# A nanobody against the ribonuclease P protein of a Rickettsiales bacterium

The surface covered by the nanobody ran across strands, loops and a helix of the target, the protein component of ribonuclease P from a Rickettsiales bacterium, and out along its C-terminal tail. It mixed hydrophobic side chains with lysines and asparagines. Nothing was tested at the bench: the structures and all effects on binding were computed.

Target sequence: MMIGHFATLKKRQNFLDIRRNGFSINCNKLVFNIKKNCSESGILKYGITVSKKIGNAVKRNYIKRLIRAVILSNKKNLPIGYSIEIISKKNFKPQYKEFQNDFDFFKKKLVNRKWKVKT

Starting nanobody: QVQLQESGGGLVQAGGSLRLSCAASGSIFSILVMGWYRQAPGKEREQVAGILSSDFTLYADSVKGRFTISRDNDTVYLQMNSLKPEDTAVYYCAALELAEGSGDKVDVYWGQGTQVTVSS

Here is the predicted structure of the unmutated complex.
Amino acid sequence: MMIGHFATLKKRQNFLDIRRNGFSINCNKLVFNIKKNCSESGILKYGITVSKKIGNAVKRNYIKRLIRAVILSNKKNLPIGYSIEIISKKNFKPQYKEFQNDFDFFKKKLVNRKWKVKT
Amino acid sequence: QVQLQESGGGLVQAGGSLRLSCAASGSIFSILVMGWYRQAPGKEREQVAGILSSDFTLYADSVKGRFTISRDNDTVYLQMNSLKPEDTAVYYCAALELAEGSGDKVDVYWGQGTQVTVSS
Repeated sequence: MMIGHFATLKKRQNFLDIRRNGFSINCNKLVFNIKKNCSESGILKYGITVSKKIGNAVKRNYIKRLIRAVILSNKKNLPIGYSIEIISKKNFKPQYKEFQNDFDFFKKKLVNRKWKVKT
Repeated sequence: QVQLQESGGGLVQAGGSLRLSCAASGSIFSILVMGWYRQAPGKEREQVAGILSSDFTLYADSVKGRFTISRDNDTVYLQMNSLKPEDTAVYYCAALELAEGSGDKVDVYWGQGTQVTVSS
């Protein structure tokens, strides 16, 4: 347990819950769905979704590796206590820099956003 | 329900410093965003600084280099250095949590506000 701040989403129902019931931020190459963890406030949980329609297994795994690398480089700057699904869009050449730009946009949207209020 | 209590405001001469504090209670889990907003008479409330449940921070351009936001669990701080008369305002603590359910809805909680007055 070197770093107990990050865990991956394991079950499909967890991915679907976040997608259906979470808050969505649409970026250039990625979509972020985010939802509060029910019981694990000190942990960021994440899952990466790359549709089979995007390409073969080699391409999909490459995209997943790039996104994972960006997650790790941002670990101090992502919202702990939350679960995030990161969905890759289609029809682009995957590049680390563009994924990093989307992560930066996502974080800024969370902090500097006029939120719709529900009371 | 999250409840916020600000402290630390007051009167200070230009060039001086103040440290604002805001304690949140009533939250079982980490609050997604905490931050400081300010409102001068006759003006709209504006974001001064925000901080995620992690170390990510964002500042208004007008306060960069002078103000520092920090967070210890559910307590947020604003260190204000090199204060100017234009910083005079009521400062509000805010906490934002994602609402239960679907969509882009959030719960936003505001403190009562604390007056900061910077004299020349």

Residues are numbered sequentially along each chain, without an antibody numbering scheme. Every substitution was in the nanobody, and each trial was built on and compared with the current lead, the best design up to that point.

## The rim and the contact with the target helix

Trial 1 put histidine in place of Ser102 and aspartate in place of Lys105, both in CDR3, and left predicted affinity about the same. Position 102 only grazed the target's Asn21 with either side chain. Lys105 had rested against the target's Lys118, whereas aspartate found no stable partner despite its complementary charge. The starting design remained the current lead.

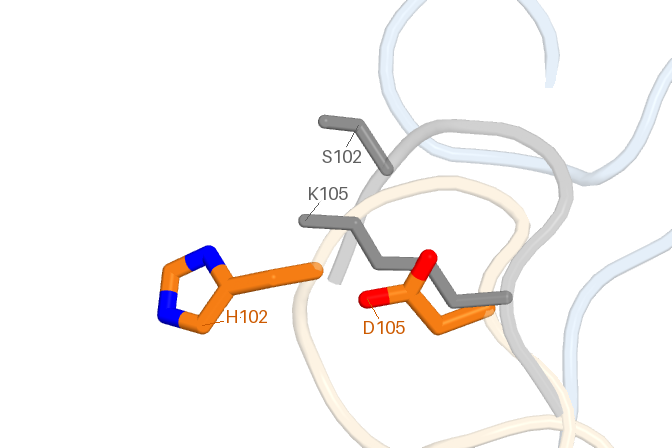
His102 and Asp105, with the old binder overlaid on the new pose, old side chains gray and new ones orange; target residues, blue in other close-ups, are too distant to be drawn. Dashes in these pictures mark polar contacts in a single prediction; the text counts only contacts that most of the models share.

In trial 2, serine in place of both Asp55 and Leu58 in CDR2 was expected to enhance affinity. Asp55 had made a backbone hydrogen bond with the target's Lys76; Ser55 bonded to the target's Asn77 instead. Leu58 had packed against Val111 and Asn112 of the target helix, and Ser58 kept the first contact while hydrogen-bonding to the second. Small hydroxyl side chains plausibly suited these asparagines, although neither substitution was tested alone. Both were carried forward.

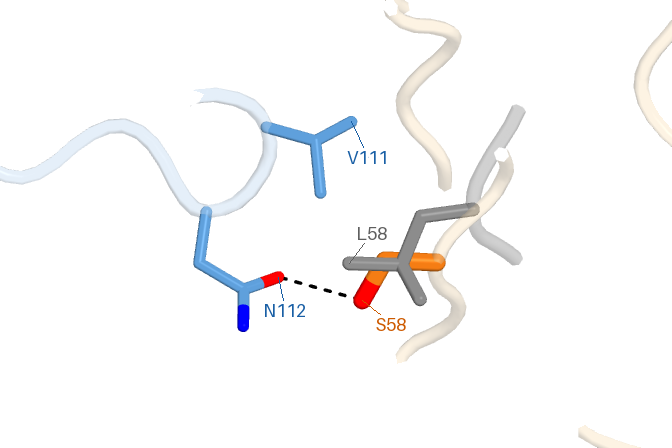
Serine in place of Leu58, beside the target's Val111 and Asn112.

With aspartate in place of Phe29 in CDR1 and alanine in place of Ser102, trial 3 came out ahead in the prediction. Phe29 had leaned on the target's Ser41; aspartate preserved that contact and added a hydrogen bond. Ala102 had no lasting contact. A polar residue may have suited this loop better than an aromatic ring, but the credit belonged to the pair, and both joined the current lead.

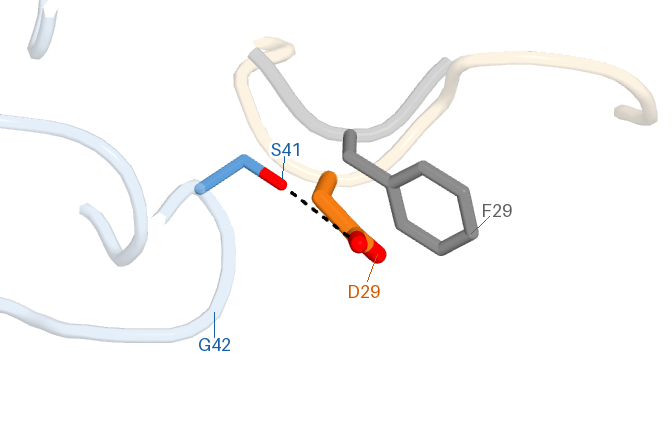
Aspartate in place of Phe29, near the target's Ser41 and Gly42.

## CDR1, CDR2 and the hydrophobic center

Trial 4 combined phenylalanine in place of Ile51 with alanine in place of Ser54, and was expected to reduce affinity sharply. Position 51 lay at the fringe of the target's Val111 before and after. Ser54 had hydrogen-bonded to the backbone of the target's Lys76, which alanine merely brushed. The lost bond may have mattered, or the larger ring at 51 may have disturbed CDR2.

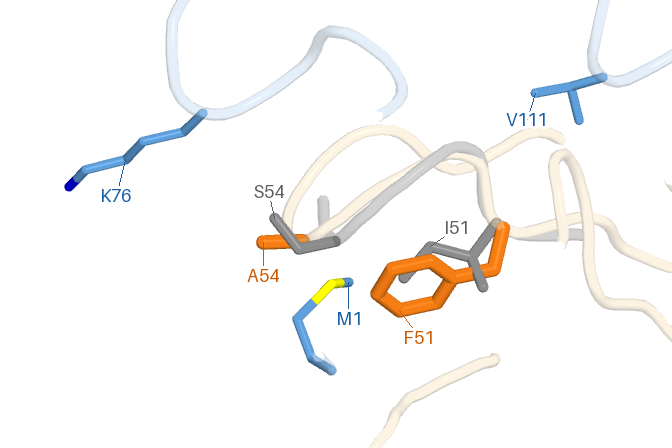
Alanine in place of Ser54 and phenylalanine in place of Ile51, with the target's Lys76 and Val111.

Asparagine in place of both Ile31 and Leu32, in trial 5, fell far behind in the prediction. The complex could no longer be modelled reliably. Ile31 had made little contact, but Leu32 had nestled among the target's Pro79, Tyr82, Leu110 and Trp115. A polar amide would probably fit poorly in such hydrophobic surroundings.

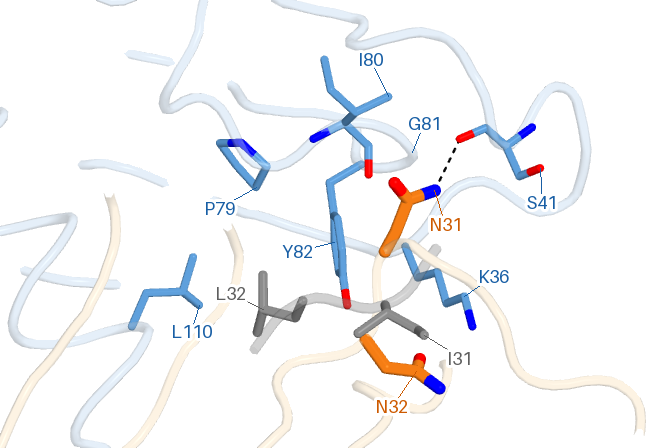
Asparagines in place of Ile31 and Leu32, with target residues including Pro79, Tyr82 and Leu110.

Trial 6 introduced tyrosine in place of Ile51 and phenylalanine in place of Ser54, a pair expected to hurt badly. Tyr51 stayed marginal to the interface. Phe54 traded serine's hydrogen bond for packing against the target's Asn77, Leu78, Pro79, Lys107 and Leu110, while the nanobody's Asp29, Ser53 and Phe56 lost hydrogen bonds. Extra packing apparently did not compensate, though an aromatic residue at 51 was again a possible cause.

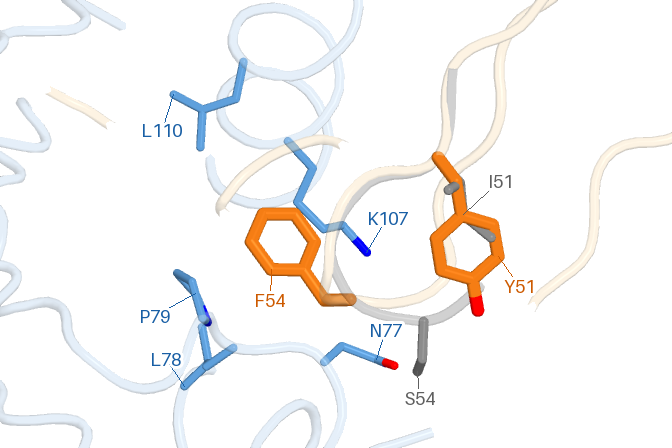
Phenylalanine in place of Ser54 and tyrosine in place of Ile51, with the old binder overlaid on the new pose, near the target's Asn77, Pro79 and Leu110.

In trial 7, isoleucine in place of Leu52 and arginine in place of Leu98 were expected to reduce affinity greatly. No dependable binding pose emerged. Leu52 had packed against the target's Lys107, Leu110 and Val111, and Leu98, in CDR3, against its Ile34, Tyr82 and Trp115. Putting a positive charge into a hydrophobic patch on a basic protein was a likely problem, but isoleucine's different branching could also have contributed.

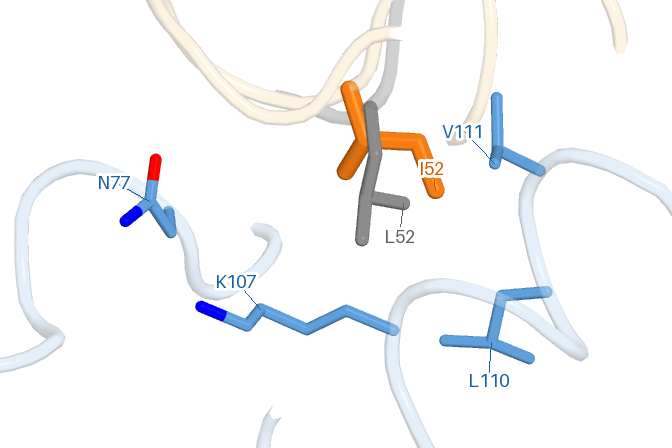
Isoleucine in place of Leu52, overlaid on the earlier design's pose, beside the target's Lys107, Leu110 and Val111.

Trial 8 placed tryptophan in place of both Leu32 and Gly50 and came out far behind in the prediction. The nanobody's position on the target became uncertain. Leu32 had already occupied the hydrophobic patch, and Gly50 had lain just within reach of the target's Val111. Either site may have lacked room for an indole ring.

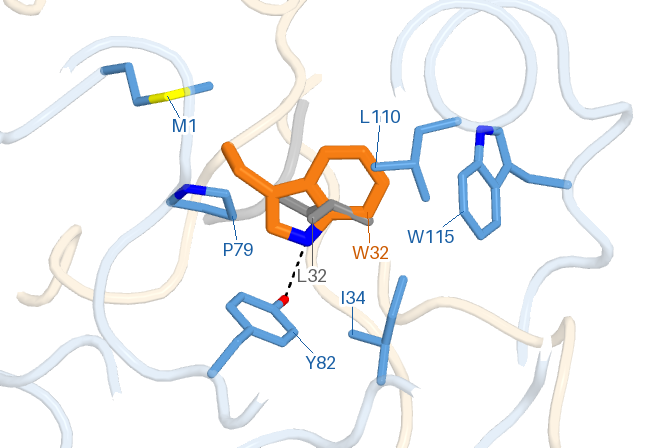
Tryptophan in place of Leu32, among the target's Pro79, Tyr82, Leu110 and Trp115.

Glycine in place of Ser53 and valine in place of Phe56, in trial 9, were expected to help. Glycine gave up serine's hydrogen bonds to the backbone of the target's Lys76 and Leu78. Valine kept phenylalanine's packing on the target's Asn77 and Lys107 but no longer reached Lys108 or Val111. Meanwhile the nanobody's Ser54 formed new hydrogen bonds with Asn77, suggesting that a slimmer CDR2 settled better against this target loop. Both substitutions entered the current lead, even though its Asp29 had lost the bond to the target's Ser41.

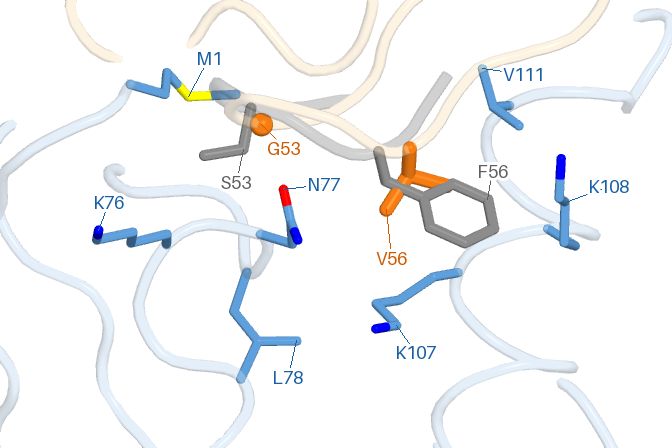
Valine in place of Phe56 and glycine in place of Ser53, with target residues including Lys76, Asn77 and Lys107.

## The C-terminal tail and the neighboring loops

Trial 10, with tyrosine in place of Ser30 and proline in place of Leu96, was expected to hurt severely. The model found no convincing arrangement of the chains. Ser30 had touched the target's Lys36 and bonded through its backbone to Tyr82, while Leu96, at the base of CDR3, had packed on the target's Trp115. Proline may have distorted CDR3, or tyrosine may have crowded CDR1.

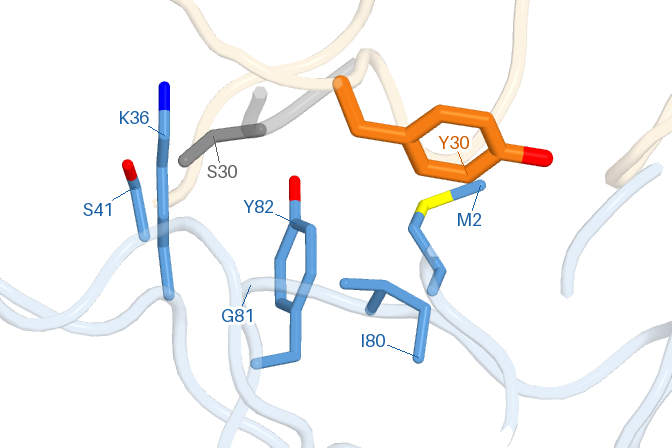
Tyrosine in place of Ser30, near the target's Lys36 and Tyr82.

Serine in place of Asp29 and glutamate in place of Lys105 made trial 11 about level in the prediction. Asp29 had contacted the target's Ser41 and Gly42; serine touched Ser41 and hydrogen-bonded to it. Glutamate lay along the target's Lys116 and Lys118 just as lysine had, without a salt bridge. As in trial 1, reversing this charge brought no evident benefit, and the current lead stood.

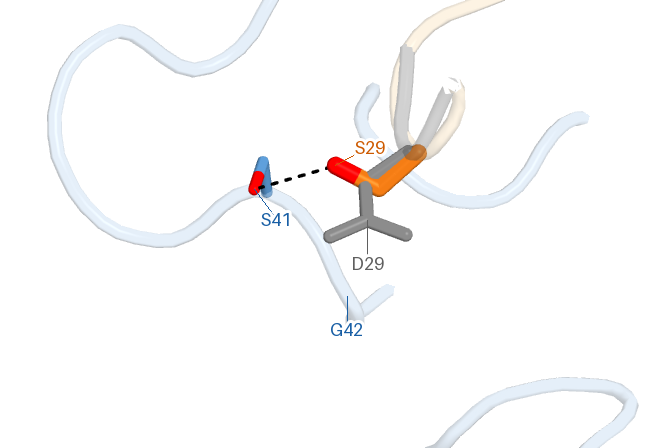
Serine in place of Asp29, beside the target's Ser41 and Gly42.

Trial 12 used valine in place of Ser58 and isoleucine in place of Leu96, and was expected to reduce affinity. Valine packed on the target's Val111 and Asn112 but could not reproduce serine's hydrogen bond to the latter. Ile96 still met the target's Trp115, although the nanobody's Val108 lost contact with the target's Val117. The result was consistent with a useful hydroxyl at 58, without isolating it.

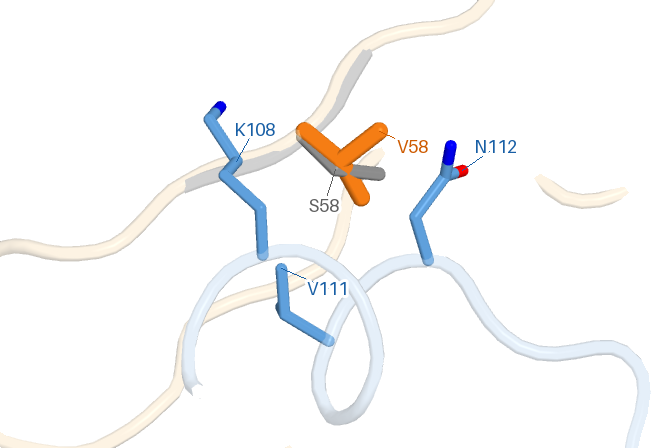
Valine in place of Ser58, with the target's Lys108, Val111 and Asn112.

For trial 13, valine in place of Ile51 and arginine in place of Ser54 left expected affinity essentially unchanged. Position 51 remained peripheral. Arginine lost serine's side-chain bond to the target's Asn77 and brought a like charge near its Lys76, but it packed on that lysine and retained the backbone bonds to both. Serine was thus dispensable in this setting, which cast more suspicion on the aromatic residues at 51 in trials 4 and 6. Neither substitution was kept.

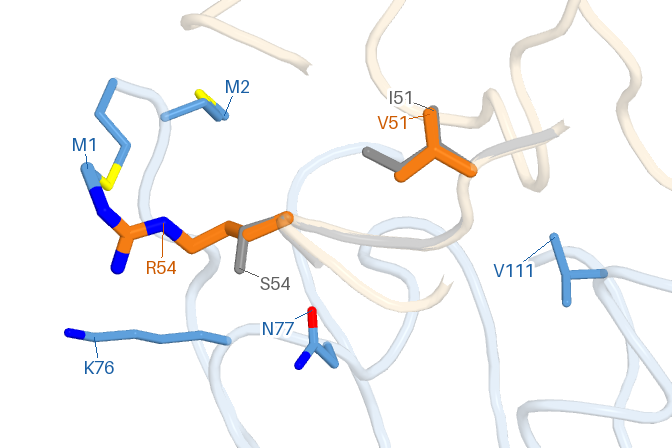
Arginine in place of Ser54 and valine in place of Ile51, with the target's Lys76, Asn77 and Val111.

Trial 14 put tryptophan in place of Gly53 and histidine in place of Val56, and came out behind in the prediction. Where glycine had made only slight contact, tryptophan spread over the target's Asn77, Leu78, Pro79, Lys107 and Leu110. Histidine left Asn77 for the target's Asp104 and Lys108, keeping Lys107. The nanobody's Ser54 and Ser55 lost backbone hydrogen bonds, so the added bulk probably displaced the loop.

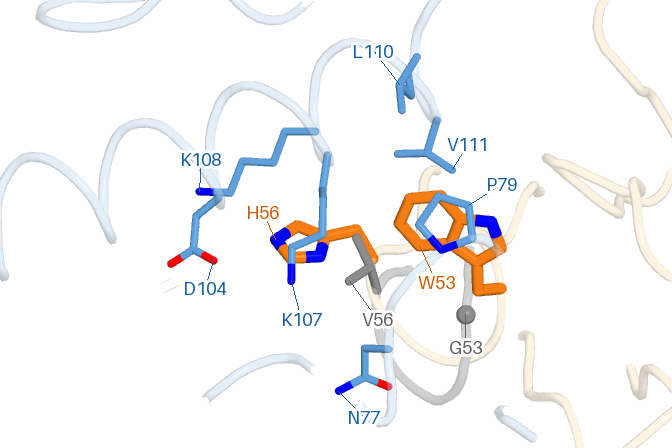
Histidine in place of Val56 and tryptophan in place of Gly53, with target residues including Asn77, Pro79 and Lys107.

Methionine in place of Leu96 and tryptophan in place of Lys105 were expected to hurt in trial 15. Trp105 kept lysine's contacts with the target's Lys116 and Lys118 and added Val117, but Met96 scarcely reached the target's Trp115. Weaker packing on that ring may have outweighed the gain along the tail.

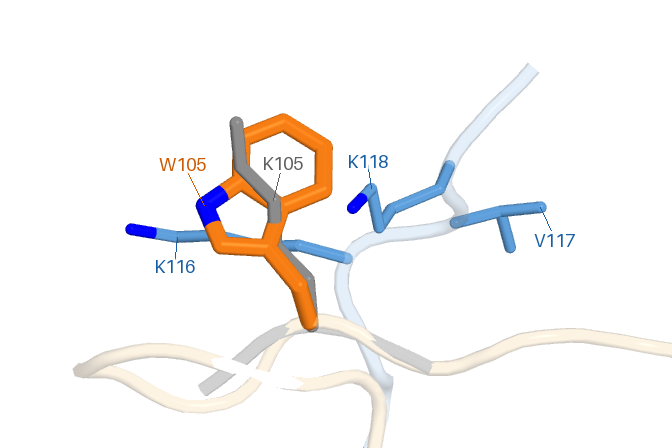
Tryptophan in place of Lys105, along the target's Lys116, Val117 and Lys118.

In trial 16, glycine in place of Leu96 with glutamate in place of Asp107 was expected to reduce affinity substantially. Glutamate formed a salt bridge with the target's Lys118, which the shorter aspartate had only approached. Glycine, however, left little contact with the target's Trp115, and the nanobody's Leu32 and Leu98 also lost their packing on it. Leu96 appeared to help hold this hydrophobic cluster together.

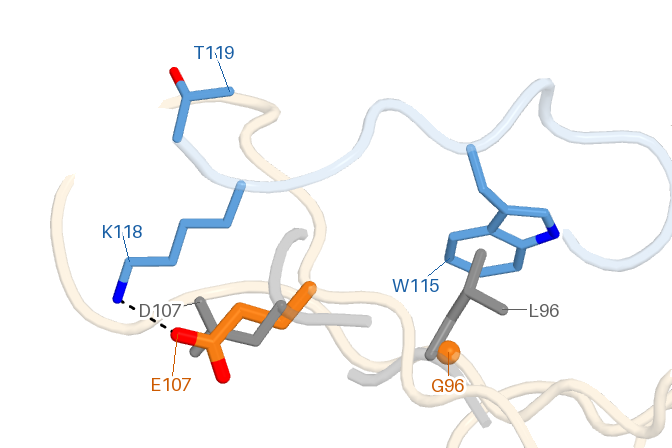
Glutamate in place of Asp107 and glycine in place of Leu96, with the target's Trp115 and Lys118.

With lysine in place of Ser30 and phenylalanine in place of Leu52, trial 17 finished behind in the prediction. Lys30 kept serine's contacts and also reached the target's Asn37. Phe52 extended leucine's footprint to the target's Asn77, Leu78 and Pro79, while the nanobody's Leu32 lost contact with the target's Leu110. Crowding by the ring, or a new positive charge beside the target's Lys36, could have been responsible.

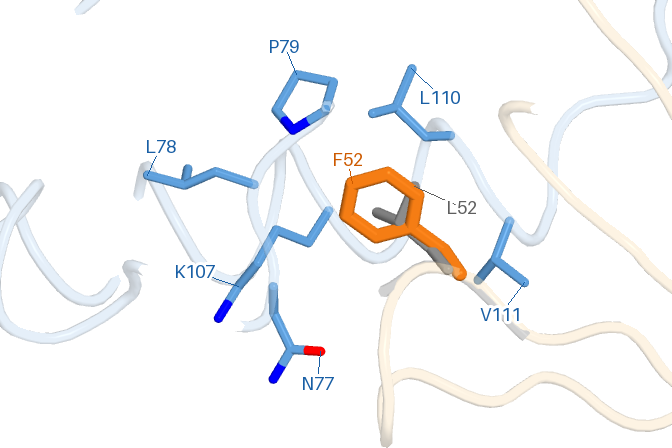
Phenylalanine in place of Leu52, with target residues including Pro79, Leu110 and Val111.

Trial 18 tested tryptophan in place of Leu96 and leucine in place of Asp107, which were expected to reduce affinity. Trp96 still packed on the target's Trp115, and Leu107 lost aspartate's faint contact with the target's Lys118. The nanobody's Leu32 parted from Trp115, and its Val106 lost a backbone bond to the target's Lys116, suggesting that the larger ring shifted the tail.

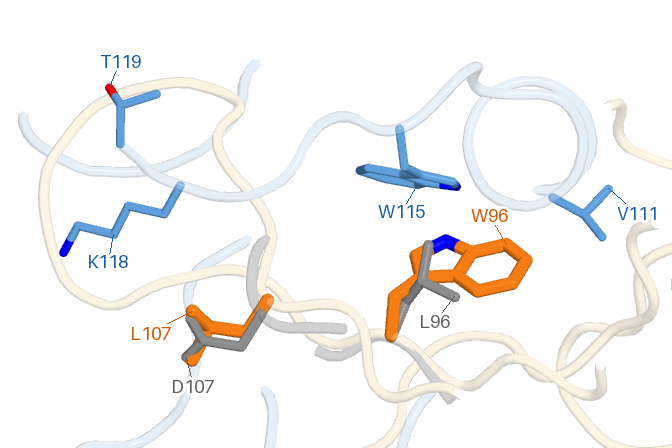
Tryptophan in place of Leu96 and leucine in place of Asp107, near the target's Trp115 and Lys118.

## The interface as a whole

The best design was the one from trial 9, carrying Asp29, Gly53, Ser55, Val56, Ser58 and Ala102. It came out far ahead of the starting nanobody in the prediction, with a confidently modelled interface.

Final nanobody: QVQLQESGGGLVQAGGSLRLSCAASGSIDSILVMGWYRQAPGKEREQVAGILGSSVTSYADSVKGRFTISRDNDTVYLQMNSLKPEDTAVYYCAALELAEGAGDKVDVYWGQGTQVTVSS

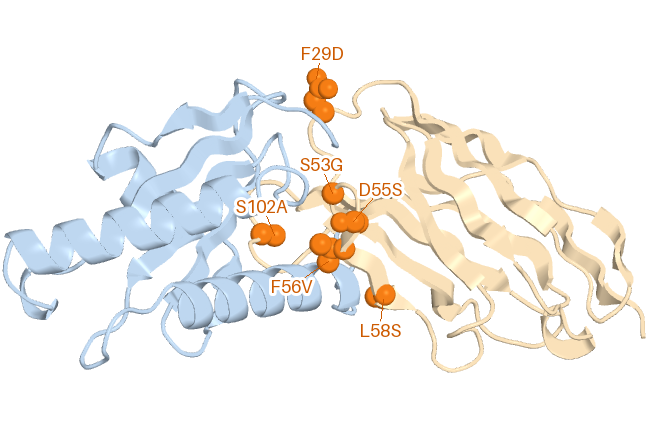
The final complex, with the target pale blue, the binder pale orange and side chains that differ from the start as orange spheres.

The predictions favored medium-sized aliphatic side chains at the center: the nanobody's Leu32, Leu52, Leu96 and Leu98, covering the target's Ile34, Pro79, Tyr82, Leu110, Val111 and Trp115. Every variant that altered one of these leucines fell behind, although each also carried a second substitution.

Around that center, the predictions favored a compact CDR2, with small residues at 53 and 56, backbone hydrogen bonds from 54 to the target's Lys76 and Asn77, and serines at 55 and 58 facing its Asn77 and Asn112. Aspartate or serine served at nanobody position 29. In CDR3, Glu97 kept a salt bridge to the target's Lys36 and Val106 paired with the backbone of the tail, while position 102 and the charge at 105 seemed to matter little.

The changes to avoid, by these predictions, were polar or charged residues in place of the central leucines, glycine or proline at 96, and new aromatic bulk at 32 or across 50 to 54. Extra packing or a new salt bridge did not pay when the central contacts or backbone hydrogen bonds were lost with it.